# Substitutions in a minibinder for glutaredoxin

The target is glutaredoxin from Alphaproteobacteria.

Target sequence: MAKIEMYYSEWCGFCHRARALLEAKGAQWTGHDVDTVAAARQEMIGRGGGRTVPQIFVDGAPIGGCAELFALEAEGRLDAMLGLAPGDAPDDAPDGAEGSGSTDDAGGSTEDAGG

Starting binder sequence: SRYNRMAGRKLSEEDRIKVIKIAGRHASKNNPAVEERAEEYKSKIMAATTLKEAAEVLEKIFRENGLPKYFEEALEEIVAALAA

In silico complex, binder last:
Amino acid sequence: MAKIEMYYSEWCGFCHRARALLEAKGAQWTGHDVDTVAAARQEMIGRGGGRTVPQIFVDGAPIGGCAELFALEAEGRLDAMLGLAPGDAPDDAPDGAEGSGSTDDAGGSTEDAGG
Amino acid sequence: SRYNRMAGRKLSEEDRIKVIKIAGRHASKNNPAVEERAEEYKSKIMAATTLKEAAEVLEKIFRENGLPKYFEEALEEIVAALAA
């Protein structure tokens, strides 16, 4: 899973939207509150993030703010960007299935379900 | 109430930081327009020296943004955070 960081302010509506999306994905992230952590805004800018919150970094690289996050989600690319597995629920992830390999019988059949 | 027992508490810088975070969350989640004056509001909160003074500042902020019931929720959370 990727290391996700967000620079944010509790007084910022777009930050609440970005946070809500990450939480809905079950992503873990580290927040840097630019209102209360000294130098956090300077750090955000110095790392190549813009001057506005929210600003999200993935594995140290800035990926943008709220609009960019939602665009990735709409394109179906956000999970991969964040390093989340598809179906990030390991309990019933198909285990092993890693299935990988497998495959095969497909020949089957099928059908019969009567229907 | 616990607030009444703590109202005279002098606020450290760390305490005021907690007030800013909690108040911002309650206000901006319920009326995003508060962001337009957020720097002014944060400056007023940082100037408060006691919990009572901070609560008076917050009550005005929440009332003028149409959020009087959320002021009570924010204050309760603030008091709990400062008591810990």

All structures and outcomes here are a model's predictions, plausible but untested by experiment.

## Trial 1

Problem: Binder E35, on helix 3, rests against target W11 and C12 and hydrogen-bonds to the backbone of target G13. Rate E35L: predicted to help, hurt, or be neutral?

Solution: It is predicted to hurt, and the binder has no reliable placement. Leucine cannot make the side-chain hydrogen bond, which may contribute. The starting design remains the running best.

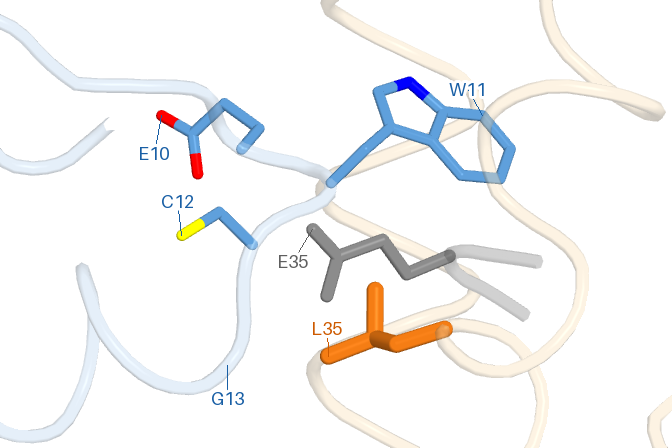
E35L beside target E10, W11, C12 and G13, with the old side chain gray, the new one orange and target residues blue. In every panel, a dashed line is a polar contact in that particular model; the discussion ignores those that don't recur across predictions.

## Trial 2

Problem: Binder K42, on helix 3, touches target W11 and forms a salt bridge with target D35. Would K42R help or hurt the modelled interaction?

Solution: Neither, really. Arginine keeps the W11 contact and the salt bridge, probably because it is also long and positive. The running best stands.

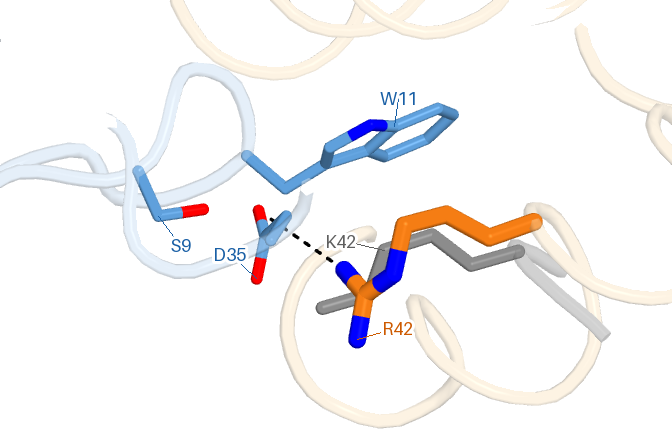
K42R with target S9, W11 and D35.

## Trial 3

Problem: Binder A38 and Y41, on helix 3, both lie against target W11. Is A38I with Y41F predicted to be deleterious to binding?

Solution: Yes, severely, and the pair is dropped. No dependable complex emerges. Isoleucine may crowd the tryptophan, or the tyrosine hydroxyl may matter; this trial cannot separate the two.

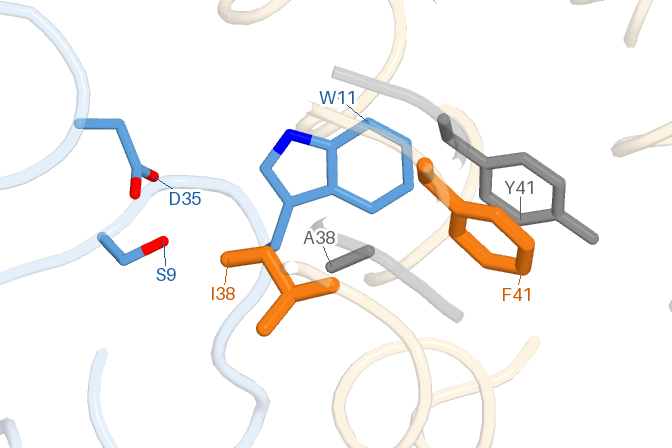
A38I and Y41F with target S9, W11 and D35.

## Trial 4

Problem: On helix 2, binder I20 hydrogen-bonds through its backbone to target W11, which binder A23 also touches. How would I20L with A23Q change predicted engagement?

Solution: It leaves engagement about the same. Both contacts persist, and a backbone bond need not depend on its side chain. Neither substitution is kept.

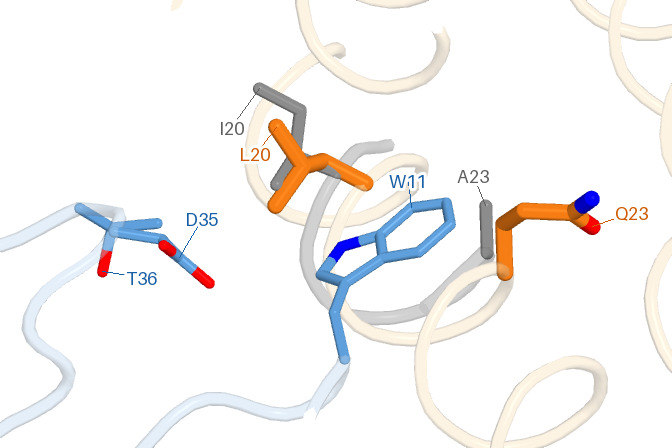
I20L and A23Q with target W11, D35 and T36.

## Trial 5

Problem: Binder G24, on helix 2, grazes target E10 and W11, while binder V34, on helix 3, leans on that tryptophan. What's the likely effect of G24F with V34W?

Solution: A large predicted loss in binding, so both are discarded. The binder's position becomes uncertain, perhaps because there is too little room for added rings beside W11.

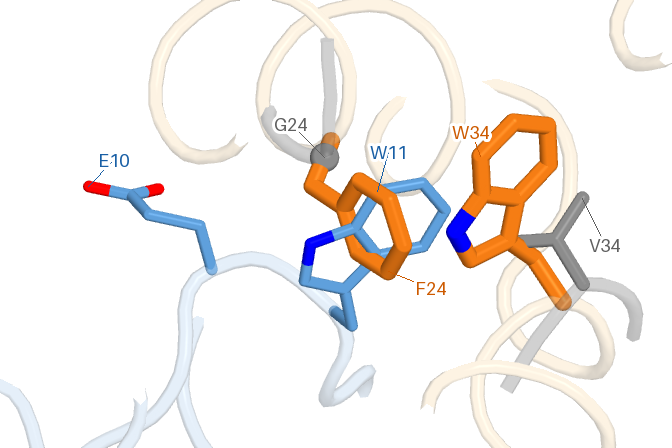
G24F and V34W, laid onto the earlier pose, with target E10 and W11.

## Trial 6

Problem: Binder K21, on helix 2, hydrogen-bonds to target Y8, pairs with target D33 and touches target T36. Rate K21R: predicted to help, hurt, or be neutral?

Solution: It is predicted to help, and joins the running best. The binder shifts, and arginine keeps those partners while adding a salt bridge to target E10. Its broad guanidinium group probably spans the acidic side chains better than lysine's amine.

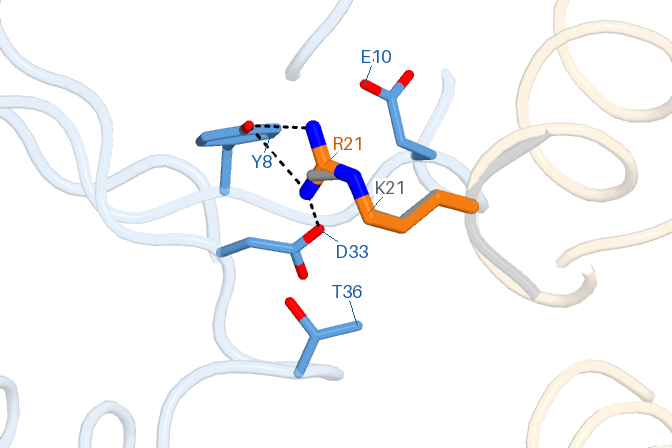
K21R with target Y8, E10, D33 and T36, the old binder laid onto the new pose.

## Trial 7

Problem: Binder R25, on helix 2, contacts target E10 and H16. Would R25P help or hurt the modelled interaction?

Solution: Hurt, so R25 stays. Proline touches the same residues, but the binder moves and its E35 loses contact with target W11. Lacking a backbone amide hydrogen, proline may distort the helix.

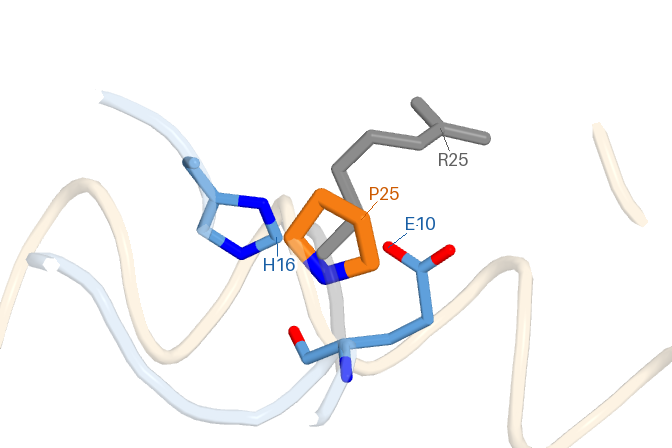
R25P with target E10 and H16, the old binder laid onto the new pose.

## Trial 8

Problem: Binder A23, on helix 2, and I45, on helix 3, both border target W11. Is A23Y with I45T predicted to be deleterious to binding?

Solution: Yes, strongly, and neither is kept. The model finds no trustworthy arrangement. Tyrosine may be too bulky where flexible glutamine fits, or threonine may leave W11 less well covered.

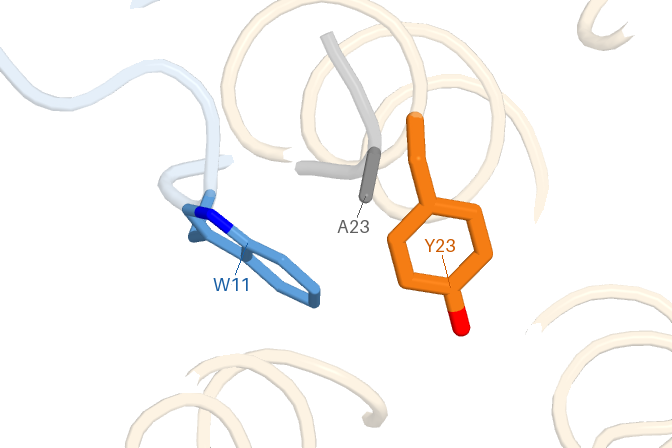
A23Y with target W11.

## Trial 9

Problem: Binder G24 lightly brushes target E10 and W11, and binder I45 rests on the latter. How would G24D with I45V change predicted engagement?

Solution: It weakens engagement greatly, leaving the docking unresolved and the running best unchanged. Aspartate could crowd the site or repel E10, while valine shortens a nonpolar contact.

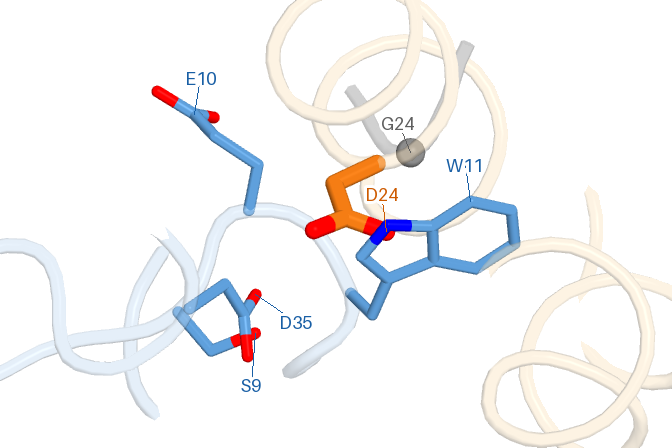
G24D, laid onto the earlier pose, with target S9, E10, W11 and D35.

## Trial 10

Problem: On helix 3, binder P32 has no consistent partner, while binder K42 touches target W11 and forms a salt bridge with target D35. What's the likely effect of P32M with K42I?

Solution: A predicted gain in binding, and both enter the running best. Methionine reaches target G13 and F14, and isoleucine touches W11 and D35 without the salt bridge. The binder shifts, and its E39 no longer sits near the similarly charged D35. Added nonpolar contact and reduced repulsion may both contribute, but neither substitution can be credited alone.

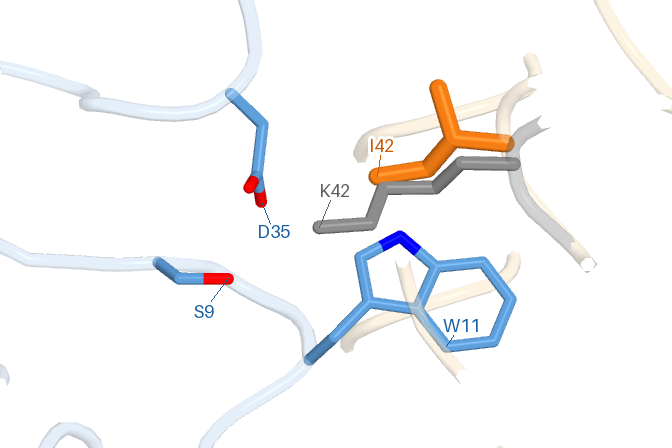
K42I with target S9, W11 and D35.

## Trial 11

Problem: Binder R21 hydrogen-bonds to target Y8 and forms salt bridges with target E10 and D33. Rate R21K: predicted to help, hurt, or be neutral?

Solution: It is predicted to hurt, so R21 stays. Lysine holds D33 but loses the Y8 bond and the E10 salt bridge, again suggesting that arginine's wider reach matters.

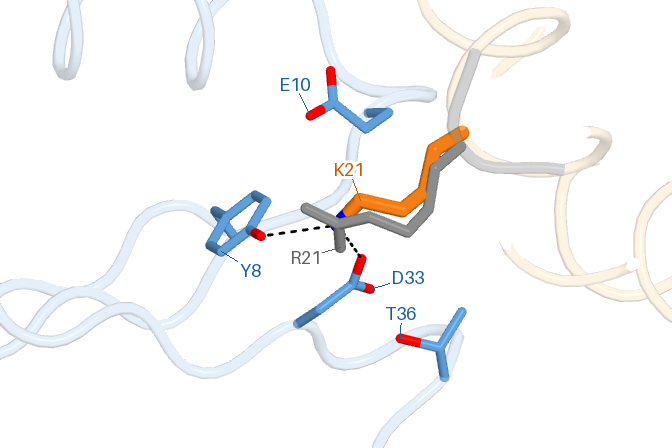
R21K with target Y8, E10, D33 and T36.

## Trial 12

Problem: Binder G24 skims target E10, W11 and H16, and binder E35 lies against target W11 and C12. Would G24N with E35I help or hurt the modelled interaction?

Solution: Hurt, badly, and both are dropped. No convincing complex forms. Asparagine may not fit in glycine's space, and branched isoleucine may be a poor replacement for flexible glutamate.

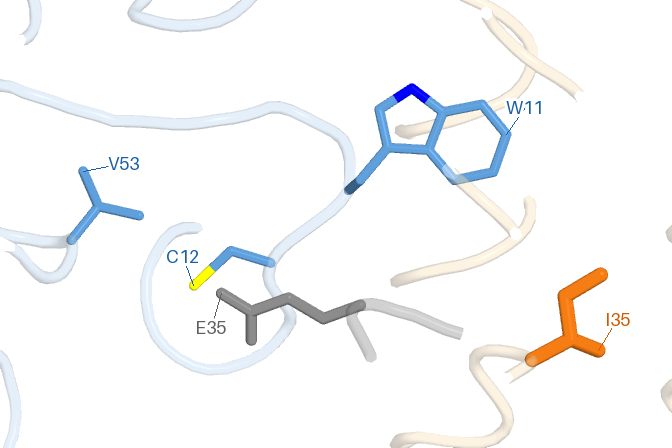
E35I, laid onto the earlier pose, with target W11, C12 and V53.

## Trial 13

Problem: On helix 2, binder S28 touches target W11 and hydrogen-bonds to the target's H16 and E10 backbone. Binder K29 also contacts H16. Is S28A with K29L predicted to be deleterious to binding?

Solution: No; it is predicted to be advantageous, and both join the running best. Alanine gives up serine's hydrogen bonds and nestles against target W11 and C12, while leucine retains H16. Nonpolar packing and a steadier helix may outweigh the lost bonds, though each substitution's share is unknown.

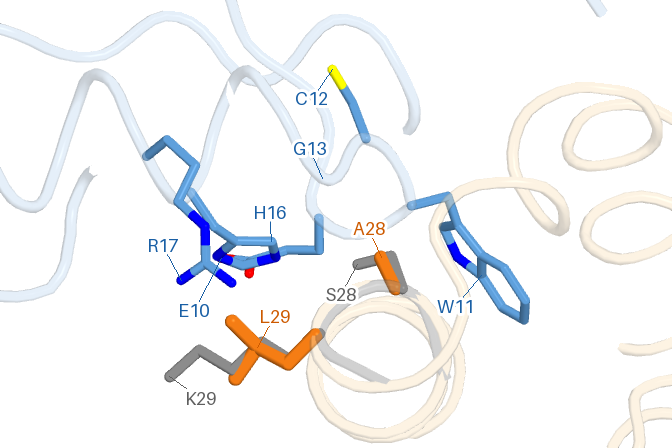
S28A and K29L with target E10, W11, C12 and H16, the old binder laid onto the new pose.

## Trial 14

Problem: Binder M32 covers target G13 and F14, and binder I42 meets target W11 and D35. How would M32P with I42R change predicted engagement?

Solution: It weakens engagement sharply, so the running best stands. Proline finds no lasting partner, and arginine touches target D35 and T36 but leaves W11. As the binder shifts, its I17 leaves T36, its I20 loses the backbone bond to W11, and its R21 loses the salt bridge to target D33. Since P32 and R42 coexist harmlessly in trial 2, the cost may partly reflect undoing trial 10.

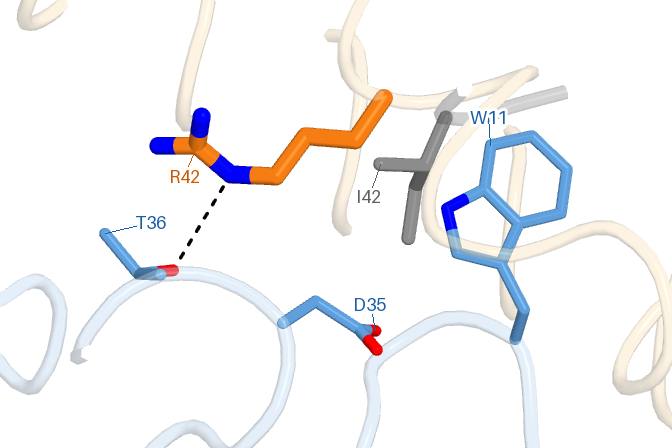
I42R with target W11, D35 and T36.

## Trial 15

Problem: On helix 2, binder I17 sits against target T36, and binder G24 just reaches target E10, W11 and H16. What's the likely effect of I17R with G24D?

Solution: A large predicted loss in binding, with no settled placement, and neither is kept. Every pair that replaces G24 fares this way, suggesting a tight space, although no trial changes it alone.

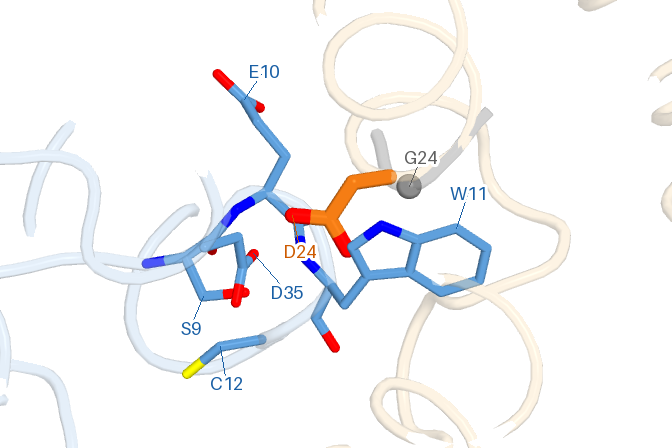
G24D, laid onto the earlier pose, with target S9, E10, W11, C12 and D35.

## Trial 16

Problem: Binder A23 contacts target W11, which binder I61, on helix 4, only grazes. Rate A23R with I61V: predicted to help, hurt, or be neutral?

Solution: It is predicted to hurt greatly, and the pair is discarded. With no reliable complex, contacts cannot explain why. Arginine may be awkward beside W11, or valine may loosen the binder's fold.

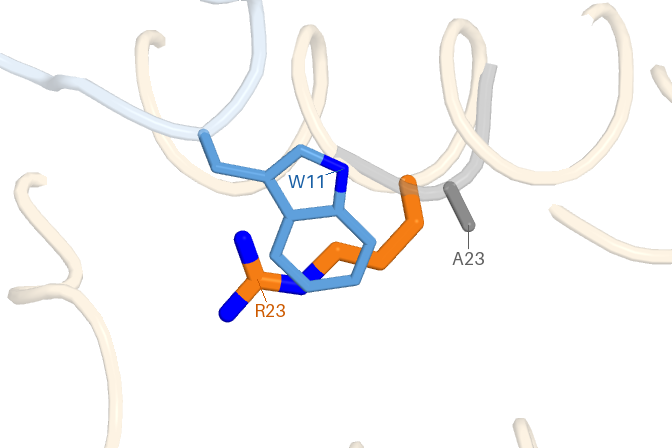
A23R, laid onto the earlier pose, with target W11.

## Trial 17

Problem: Binder M32 touches target G13 and F14, and binder E35 touches target W11 and C12. Would M32R with E35V help or hurt the modelled interaction?

Solution: Hurt, so neither is kept. Valine retains W11 and C12, but arginine loses methionine's contacts and sits near the positive target R17. Lost packing and repulsion are plausible causes, though valine may share the blame.

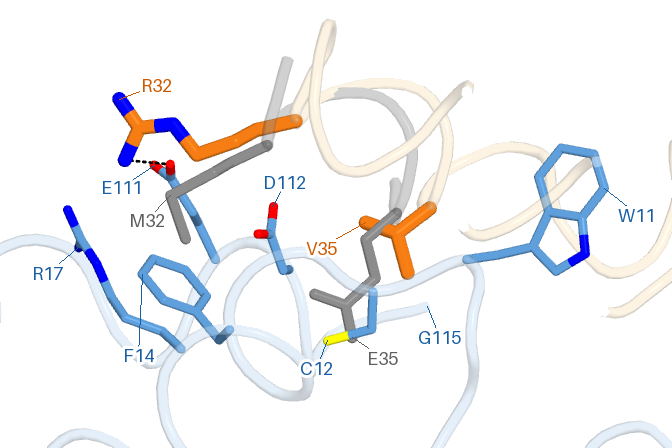
E35V and M32R with target W11, C12, F14 and R17.

## What the predictions favor

The overall best carries K21R, S28A, K29L, P32M and K42I. Its interface is modelled with confidence, and it is predicted to be far better than the start.

Final binder sequence: SRYNRMAGRKLSEEDRIKVIRIAGRHAALNNMAVEERAEEYISKIMAATTLKEAAEVLEKIFRENGLPKYFEEALEEIVAALAA

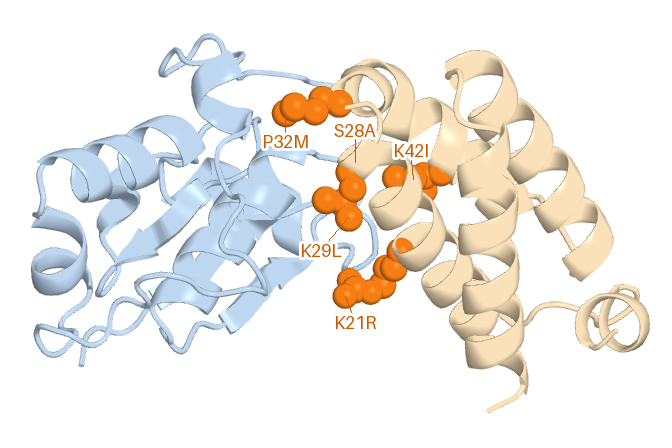
The final complex, with the target pale blue, the binder pale orange and side chains that differ from the start as orange spheres.

The predictions favor a snug, largely nonpolar pocket around target W11. Binder A23, A27, A28, V34, E35, A38, Y41, I42 and I45 line it, and the backbone of binder I20 supplies a hydrogen bond.

Around that pocket, they favor arginine at binder position 21 to engage target Y8, E10 and D33, the only gain traced to a single substitution. The best design also places nonpolar side chains at the edges: binder I17 on target T36, binder L29 on target H16, and binder M32 on target G13 and F14.

In the binder, the predictions argue against proline at 25 and leucine at 35. Less certainly, since the evidence comes from pairs, they favor keeping G24, E35 and I45, and avoiding tyrosine or arginine at 23, extra bulk at 34 and 38, and positive charge at 32.